# Designing a minibinder against a DUF1697 domain-containing protein

The target is a DUF1697 domain-containing protein.

Target sequence: MTAYVLLFRGVGGATQLPTGPLRAALSEAGFARVATYINSGNAILTSDRPIEEVSARVAAICEARFGFRKDIHVRTREDWVDLVARNPFPEATAAPTTLHAAVLAGDPAPERVARLQALDQGWDRIAVVGRVAYLHTPSGFGASLLATRFDKGIGVPNTARNWNTVRRLLELLDVAAGLRA

Starting binder sequence: MRDERVIDAAIDFVRRELRRSGNPELLALLERAFRAARSSREIQDAFDQYAGDGDYELPFKLARLLRRFE

Predicted structure:
């Protein structure tokens, strides 16, 4: 039995994925401990199946029931523990809306990473650790040149969460895994 | 000083952009946070904390909206 986090890209804008119906569809498919956080962009579940099967089944359910064809990123609780522990900007956690972790669907080209790192003469920073890109934008994500160039510039499918969400998802994963009440 | 025009604009923004989320508790939370905010930075921070979930366009749109009141 493994706890998984599902990260849906593009929920909340023009594309909607209703939380109640999403939870119901996942539970009906046999997933356990199904929860959502804030909106349907973040879901938790447990399964005995490996991550590849979880990813495929979730994608099929979302397409069949909701017509949702956007990127769905699936990570284990262990992946999320590592994501939190390997944060290269620990000082940024004091202002958690200035720190984002982006899970990457593949390895970004080193040239693209270097280009993003060279973009800004200010305090905004990016670091890639494994398949996670961390963005620290001290003056705010919405006003950051680095943030506005990141999605296209990194060159691989991705989705990002601010550090409040990152830490809350770890708490929910711990609850689903029976490690927290 | 709180500018009621910027607060109203931010509330209208989230009502418009998040109306189909199916999460009325999130909208209520954001509206309360925006009404308590003392600056555009606090409005942006509240939005980014609760609604910036991987649709990069929404934080950027809000930032552009808020700059119109500077």
């Amino acid at each position: 039995m493994t706890a998984y986090v599902l990260l849906f890209r593009g929920v909340g804008g023009a594309t909607q994925l209703p939380t109640g119906p999403l939870r119901a569809a996942l539970s009906e498919a046999g997933f356990a401990r199904v929860a959502t956080y804030i909106n349907s962009g973040n879901a938790i579940l447990t399964s005995d199946r490996p991550i590849e099967e979880v990813s495929a089944r979730v994608a099929a359910i979302c397409e069949a029931r909701f017509g949702f064809r956007k990127d769905i990123h699936v990570r284990t609780r262990e992946d999320w523990v590592d994501l939190v522990a390997r944060n290269p900007f620990p000082e940024a956690t004091a202002a958690p809306t200035t720190l984002h972790a982006a899970v990457l669907a593949g390895d970004p080209a080193p040239e693209r990473v270097a280009r993003l790192q060279a973009l800004d003469q200010g305090w905004d920073r990016i670091a890639v650790v494994g398949r996670v890109a961390y963005l620290h934008t001290p003056s705010g994500f919405g006003a950051s040149l680095l943030a506005t160039r990141f999605d296209k510039g990194i060159g691989v499918p991705n989705t990002a969460r601010n550090w409040n969400t990152v830490r809350r998802l770890l708490e929910l994963l711990d609850v689903a895994a029976g490690l927290r009440a | 000083m709180r500018d009621e025009r910027v607060i109203d604009a931010a509330i209208d923004f989230v009502r418009r952009e998040l109306r189909r989320s199916g999460n009325p508790e999130l909208l209520a939370l954001l509206e309360r946070a925006f009404r308590a905010a003392r600056s555009s930075r606090e409005i942006q921070d509240a939005f980014d904390q609760y609604a910036g979930d991987g649709d990069y366009e929404l934080p950027f749109k809000l930032a552009r909206l808020l700059r119109r009141f500077e």

All structures and binding outcomes here are computational predictions, not laboratory measurements.

## 1. What does D55N do in a binder loop?

Prediction: The variant ranks higher than the starting design.

D55 only grazes target loop residues G10, V11 and G13, and the neutral asparagine sits just as lightly against G10, V11 and G12. Elsewhere, binder E17 and R20 gain backbone hydrogen bonds to target G13 and Q16, and binder D53 settles against target N162. Removing the charge may help the surrounding residues fit. This variant becomes the template, the best design so far, on which further substitutions are made.

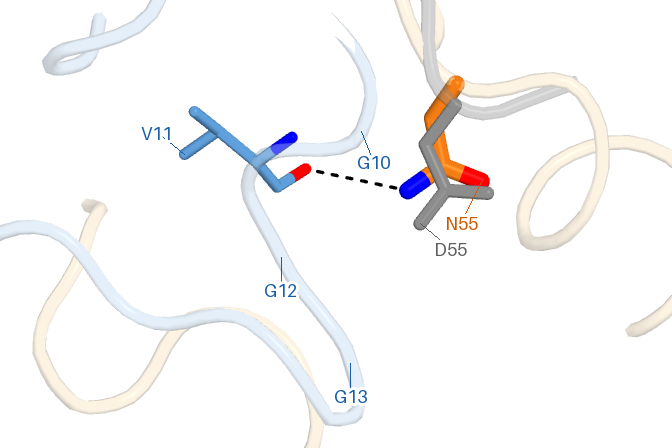
D55N beside target G10, V11, G12 and G13, with the old side chain gray, the new one orange and target residues blue. Here and below, any dashes link polar atoms that lie close in one sampled model; the text counts only contacts that most of the models share.

## 2. How does Y56K fare in helix 4?

Prediction: It underperforms the template in silico.

The tyrosine lies against target R9, F141, F150, D151 and A160 and hydrogen bonds to N158. Lysine keeps only the D151 contact and brings its positive charge close to R9. Binder E17 also loses its bond to target G13. In this template, lost packing and charge repulsion are both plausible costs.

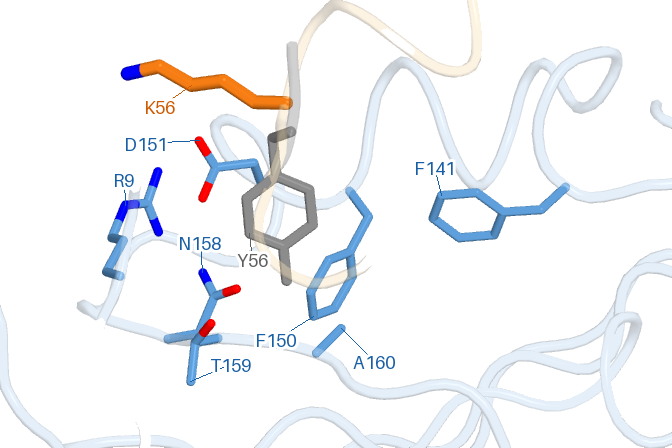
Y56K with target residues including R9, F141, D151 and N158.

## 3. What happens when E17D, D48E and F60Y are combined?

Prediction: Together they rank lower.

In helix 3, E48 adds packing with target F141 and a hydrogen bond to the G142 backbone. However, D17 in helix 1 loses the backbone bond to target G13. In helix 4, Y60 merely brushes target G142 and T148, whereas phenylalanine fits against both, along with F141 and A147. Contacts with target Q16, I38 and N164 also disappear. No single substitution can be assigned the blame.

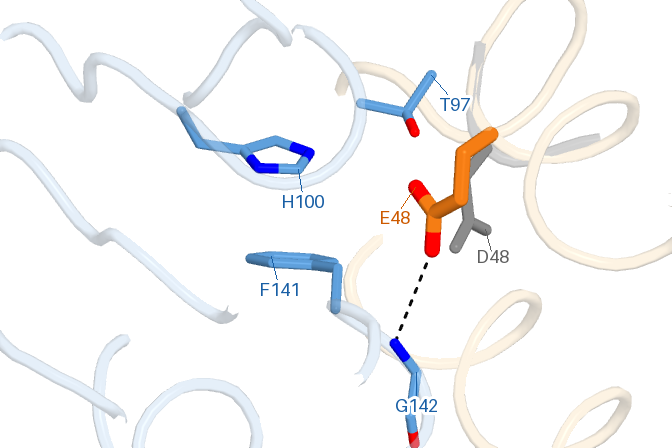
D48E with target T97, H100, F141 and G142.

## 4. What is the effect of S21M in helix 1?

Prediction: The ranking is essentially unchanged.

Binder residue 21 bonds to target Q16 through its backbone, which methionine can do as well as serine. The longer side chain reaches target N39, and binder N55 gains contacts with target G10 and G12, but binder R20 loses its bond to Q16. These changes may cancel out, and the template keeps serine.

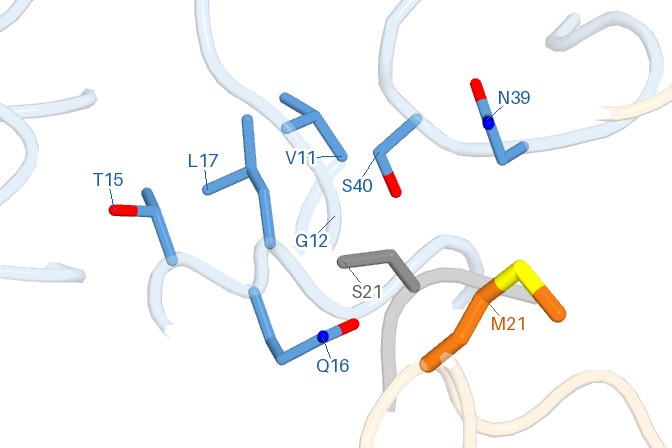
S21M with target residues including G12, Q16 and N39.

## 5. How do Q49N, D53H and Y56K perform together?

Prediction: This variant ranks far lower than the template.

In the template, binder Q49 in helix 3 engages target N162 and N164, loop residue D53 engages target R161, N162 and T165, and Y56 covers the patch around target F141. With all three replaced, the binder cannot be placed reliably on the target, so its new contacts are unknown. Disturbing several anchors at once may be the cause.

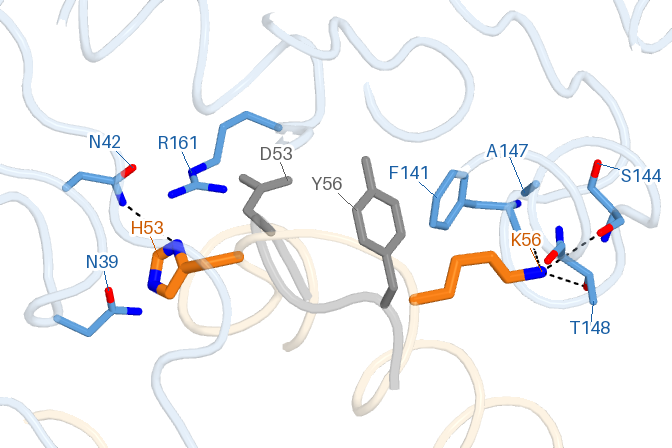
Y56K and D53H with target residues including N42, F141 and R161.

## 6. What follows from D48A in helix 3?

Prediction: The variant is about level with the template.

Alanine preserves the backbone hydrogen bond to target N162 and rests against T97, while binder N55 gains packing with target G10. Binder N23 loses its bond to target I38, and Q49 loses contacts with target N162 and N164. The carboxylate at position 48 seems dispensable at this stage, but removing it brings no clear gain, so D48 stays.

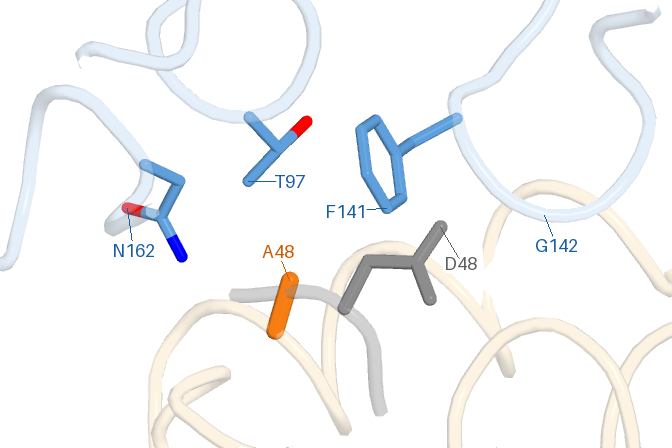
D48A with target T97, F141, G142 and N162.

## 7. How does Q49S compare with the template?

Prediction: Serine underperforms glutamine in silico.

Binder Q49 makes a backbone hydrogen bond to target N162 and leans on N164. Serine is also polar but much shorter, and it only skims target T97 and N162. Reach appears to matter here.

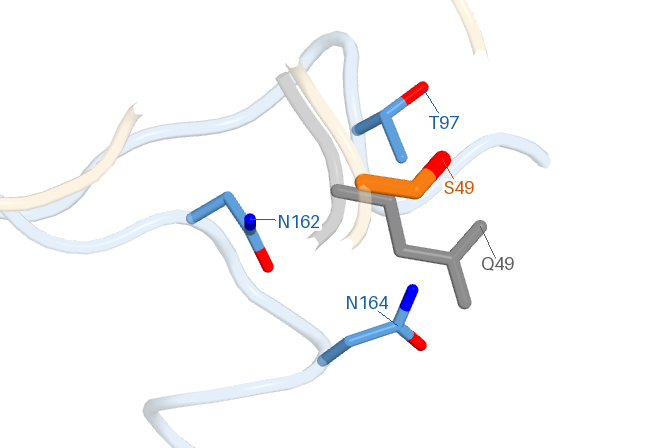
Q49S with target T97, N162 and N164.

## 8. What about Q49E at the same position?

Prediction: Glutamate also ranks lower.

Nearly the same shape as glutamine, it retains the contacts with target N162 and N164, adds a hydrogen bond to N164 and meets T97. The contacts therefore do not explain the drop. One possibility is the cost of partly burying a charge among neutral polar groups.

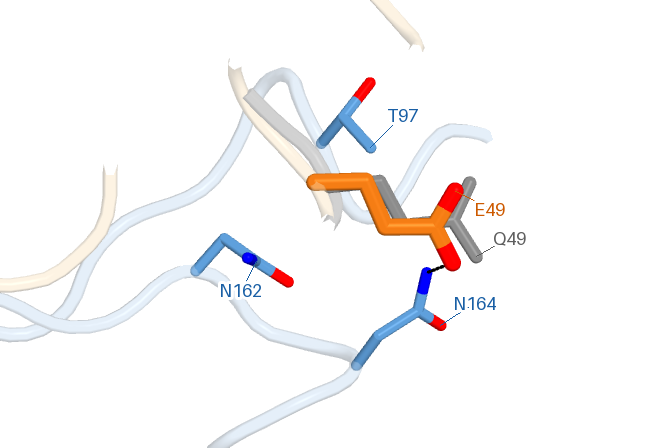
Q49E with target T97, N162 and N164.

## 9. What does R41Q change in helix 3?

Prediction: The substitution lowers the ranking.

Arginine hydrogen bonds to the backbone of target P138 and lies along S139. Glutamine manages only a glancing contact with S139. Arginine's length and hydrogen bond donors probably suit the backbone of this target loop, and the template retains it.

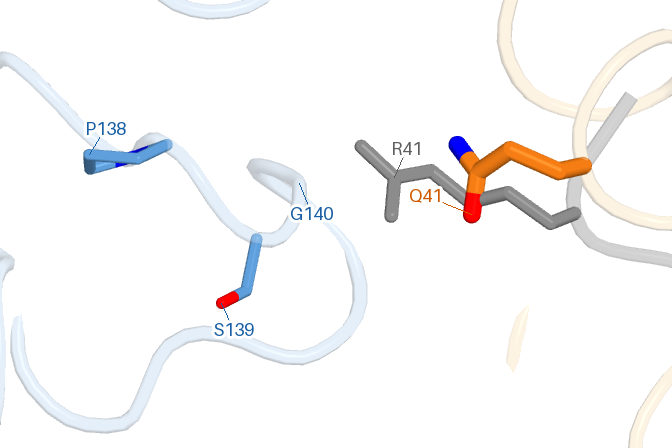
R41Q with target P138, S139 and G140.

## 10. Where does Y56F rank?

Prediction: It ranks lower than the template.

Phenylalanine is tyrosine without the hydroxyl. Its ring still meets target F141, F150 and A160, but the hydrogen bond to N158 and the packing with R9 and D151 are gone. In this template, the hydroxyl seems to help by engaging the polar edge of the patch.

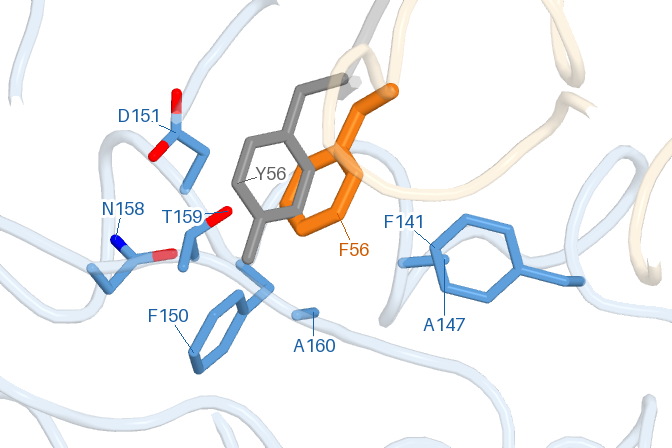
Y56F with target residues including F141, F150, D151 and N158.

## 11. How does the design respond to P59L in helix 4?

Prediction: The variant outperforms the template in silico.

Proline rests on target F141, while leucine sits against G142. Binder helix 3 also gains contacts: R41 with target G140, D45 with T97, and D48 through a hydrogen bond to H100. Binder E17 and R20 give up contacts with target G13 and Q16.

Leucine generally suits helices and can cover the backbone that a glycine leaves exposed, so it may seat the binder differently. P59L joins D55N in the template.

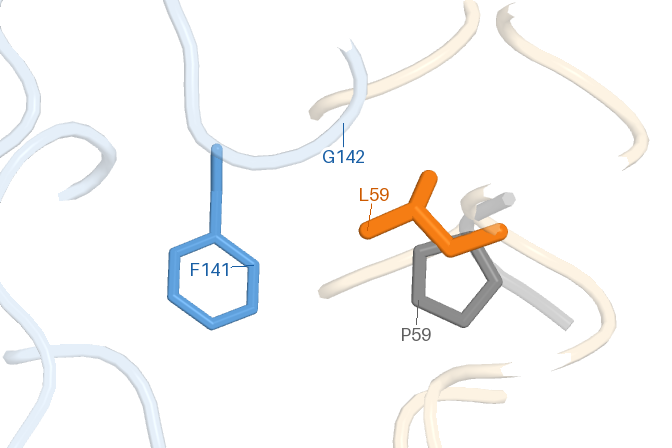
P59L with target F141 and G142.

## 12. What comes of combining Q44L, Q49E and L59P?

Prediction: The combination underperforms in silico by a wide margin.

In helix 3, Q44 lightly touches target G142 and A143, whereas leucine finds no lasting partner. E49 keeps the hydrogen bond to target N164 but loses the one to N162. The restored proline hardly reaches target G142, although binder Y56 regains packing with target D151. Earlier single substitutions favor Q49 and L59, so both changes probably contribute, but their shares are unknown.

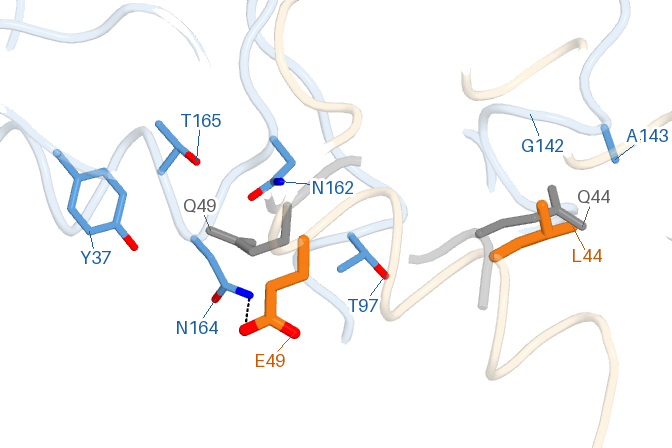
Q49E and Q44L with target residues including G142, A143, N162 and N164.

## 13. What does L26Q do in helix 2?

Prediction: It ranks about the same.

L26 contacts target I38 in the starting design, but in the current template it only brushes N39, as does glutamine. Binder D53 gains a hydrogen bond to the target G12 backbone without a clear benefit. Position 26 appears peripheral, and leucine stays.

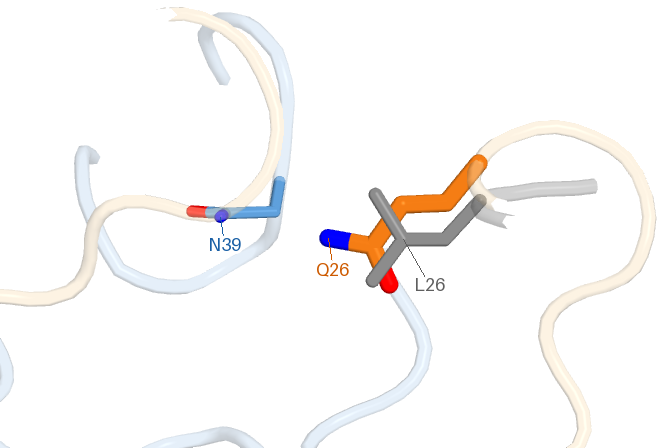
L26Q beside target N39.

## 14. How does Q44R fare in helix 3?

Prediction: Arginine ranks lower than glutamine.

It presses against target G142, which glutamine only grazes. Meanwhile, binder R41 loses its hydrogen bond to the target S139 backbone and its packing with G140, and binder F60 loses its packing with target F141. The larger side chain may gain its contact at the expense of more useful ones.

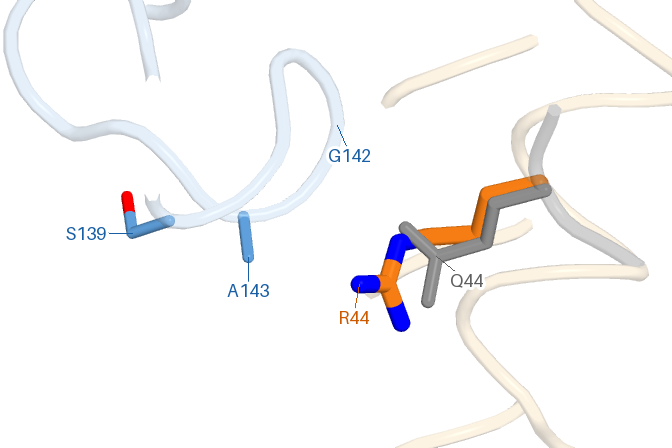
Q44R with target S139, G142 and A143.

## 15. What happens with L29R, S40V and Y56K together?

Prediction: This variant outperforms the template in silico.

Neither binder position 29 in helix 2 nor position 40 in helix 3 holds a steady contact with the target, before or after. K56 lies against target F141 and A160, as tyrosine does, but lacks its contact with H100 and its hydrogen bond to the A160 backbone.

These contacts do not explain the gain, and no substitution can be credited alone. Y56K ranks lower in variant 2, but in the present template tyrosine has already lost its bond to target N158 and its packing with R9, which may make it cheaper to replace. All three substitutions are kept.

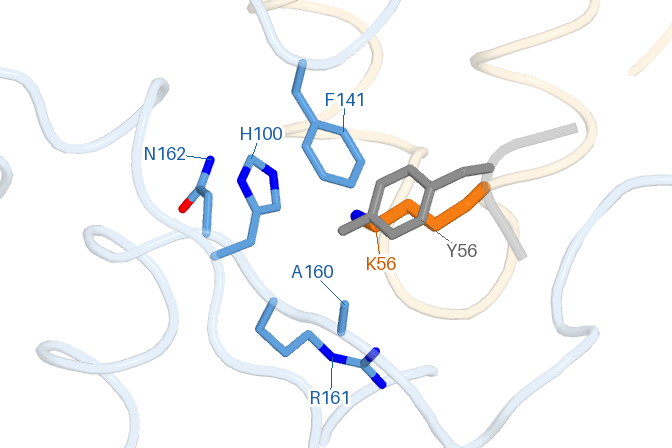
Y56K with target H100, F141, A160, R161 and N162.

## The best design

Variant 15 is the best overall. It carries L29R, S40V, D55N, Y56K and P59L, ranks far higher than the starting design and has a confidently predicted interface.

Final binder sequence: MRDERVIDAAIDFVRRELRRSGNPELLARLERAFRAARSVREIQDAFDQYAGDGNKELLFKLARLLRRFE

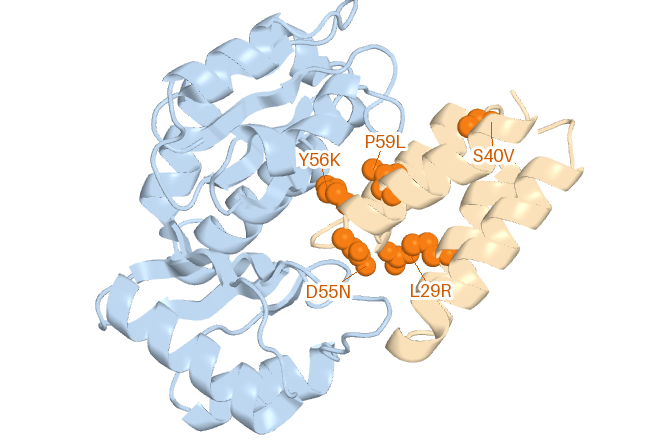
The final complex, with the target pale blue, the binder pale orange and side chains that differ from the start as orange spheres.

## What this target wants from a binder

The predictions favor a polar helix 3. A long arginine at position 41 reaches the backbone of target P138 and S139, and a neutral glutamine at 49 bonds to target N162, N164 and T165. Binder D45 and D48 add hydrogen bonds to target T97 and H100.

In the following binder loop, asparagine is favored over aspartate at 55. D53 forms a modelled salt bridge with target R161, and G54 pairs with the backbone of target G10 and V11, though neither is tested alone.

On helix 4, the predictions favor hydrophobic cover for target F141 and G142, supplied by L59, F60 and A63. Position 56 depends on context: tyrosine outranks lysine and phenylalanine in the earlier template, yet the best design carries lysine.

The substitutions to avoid, by these predictions, are glutamine at 41, arginine at 44, serine or glutamate at 49, and a return to proline at 59.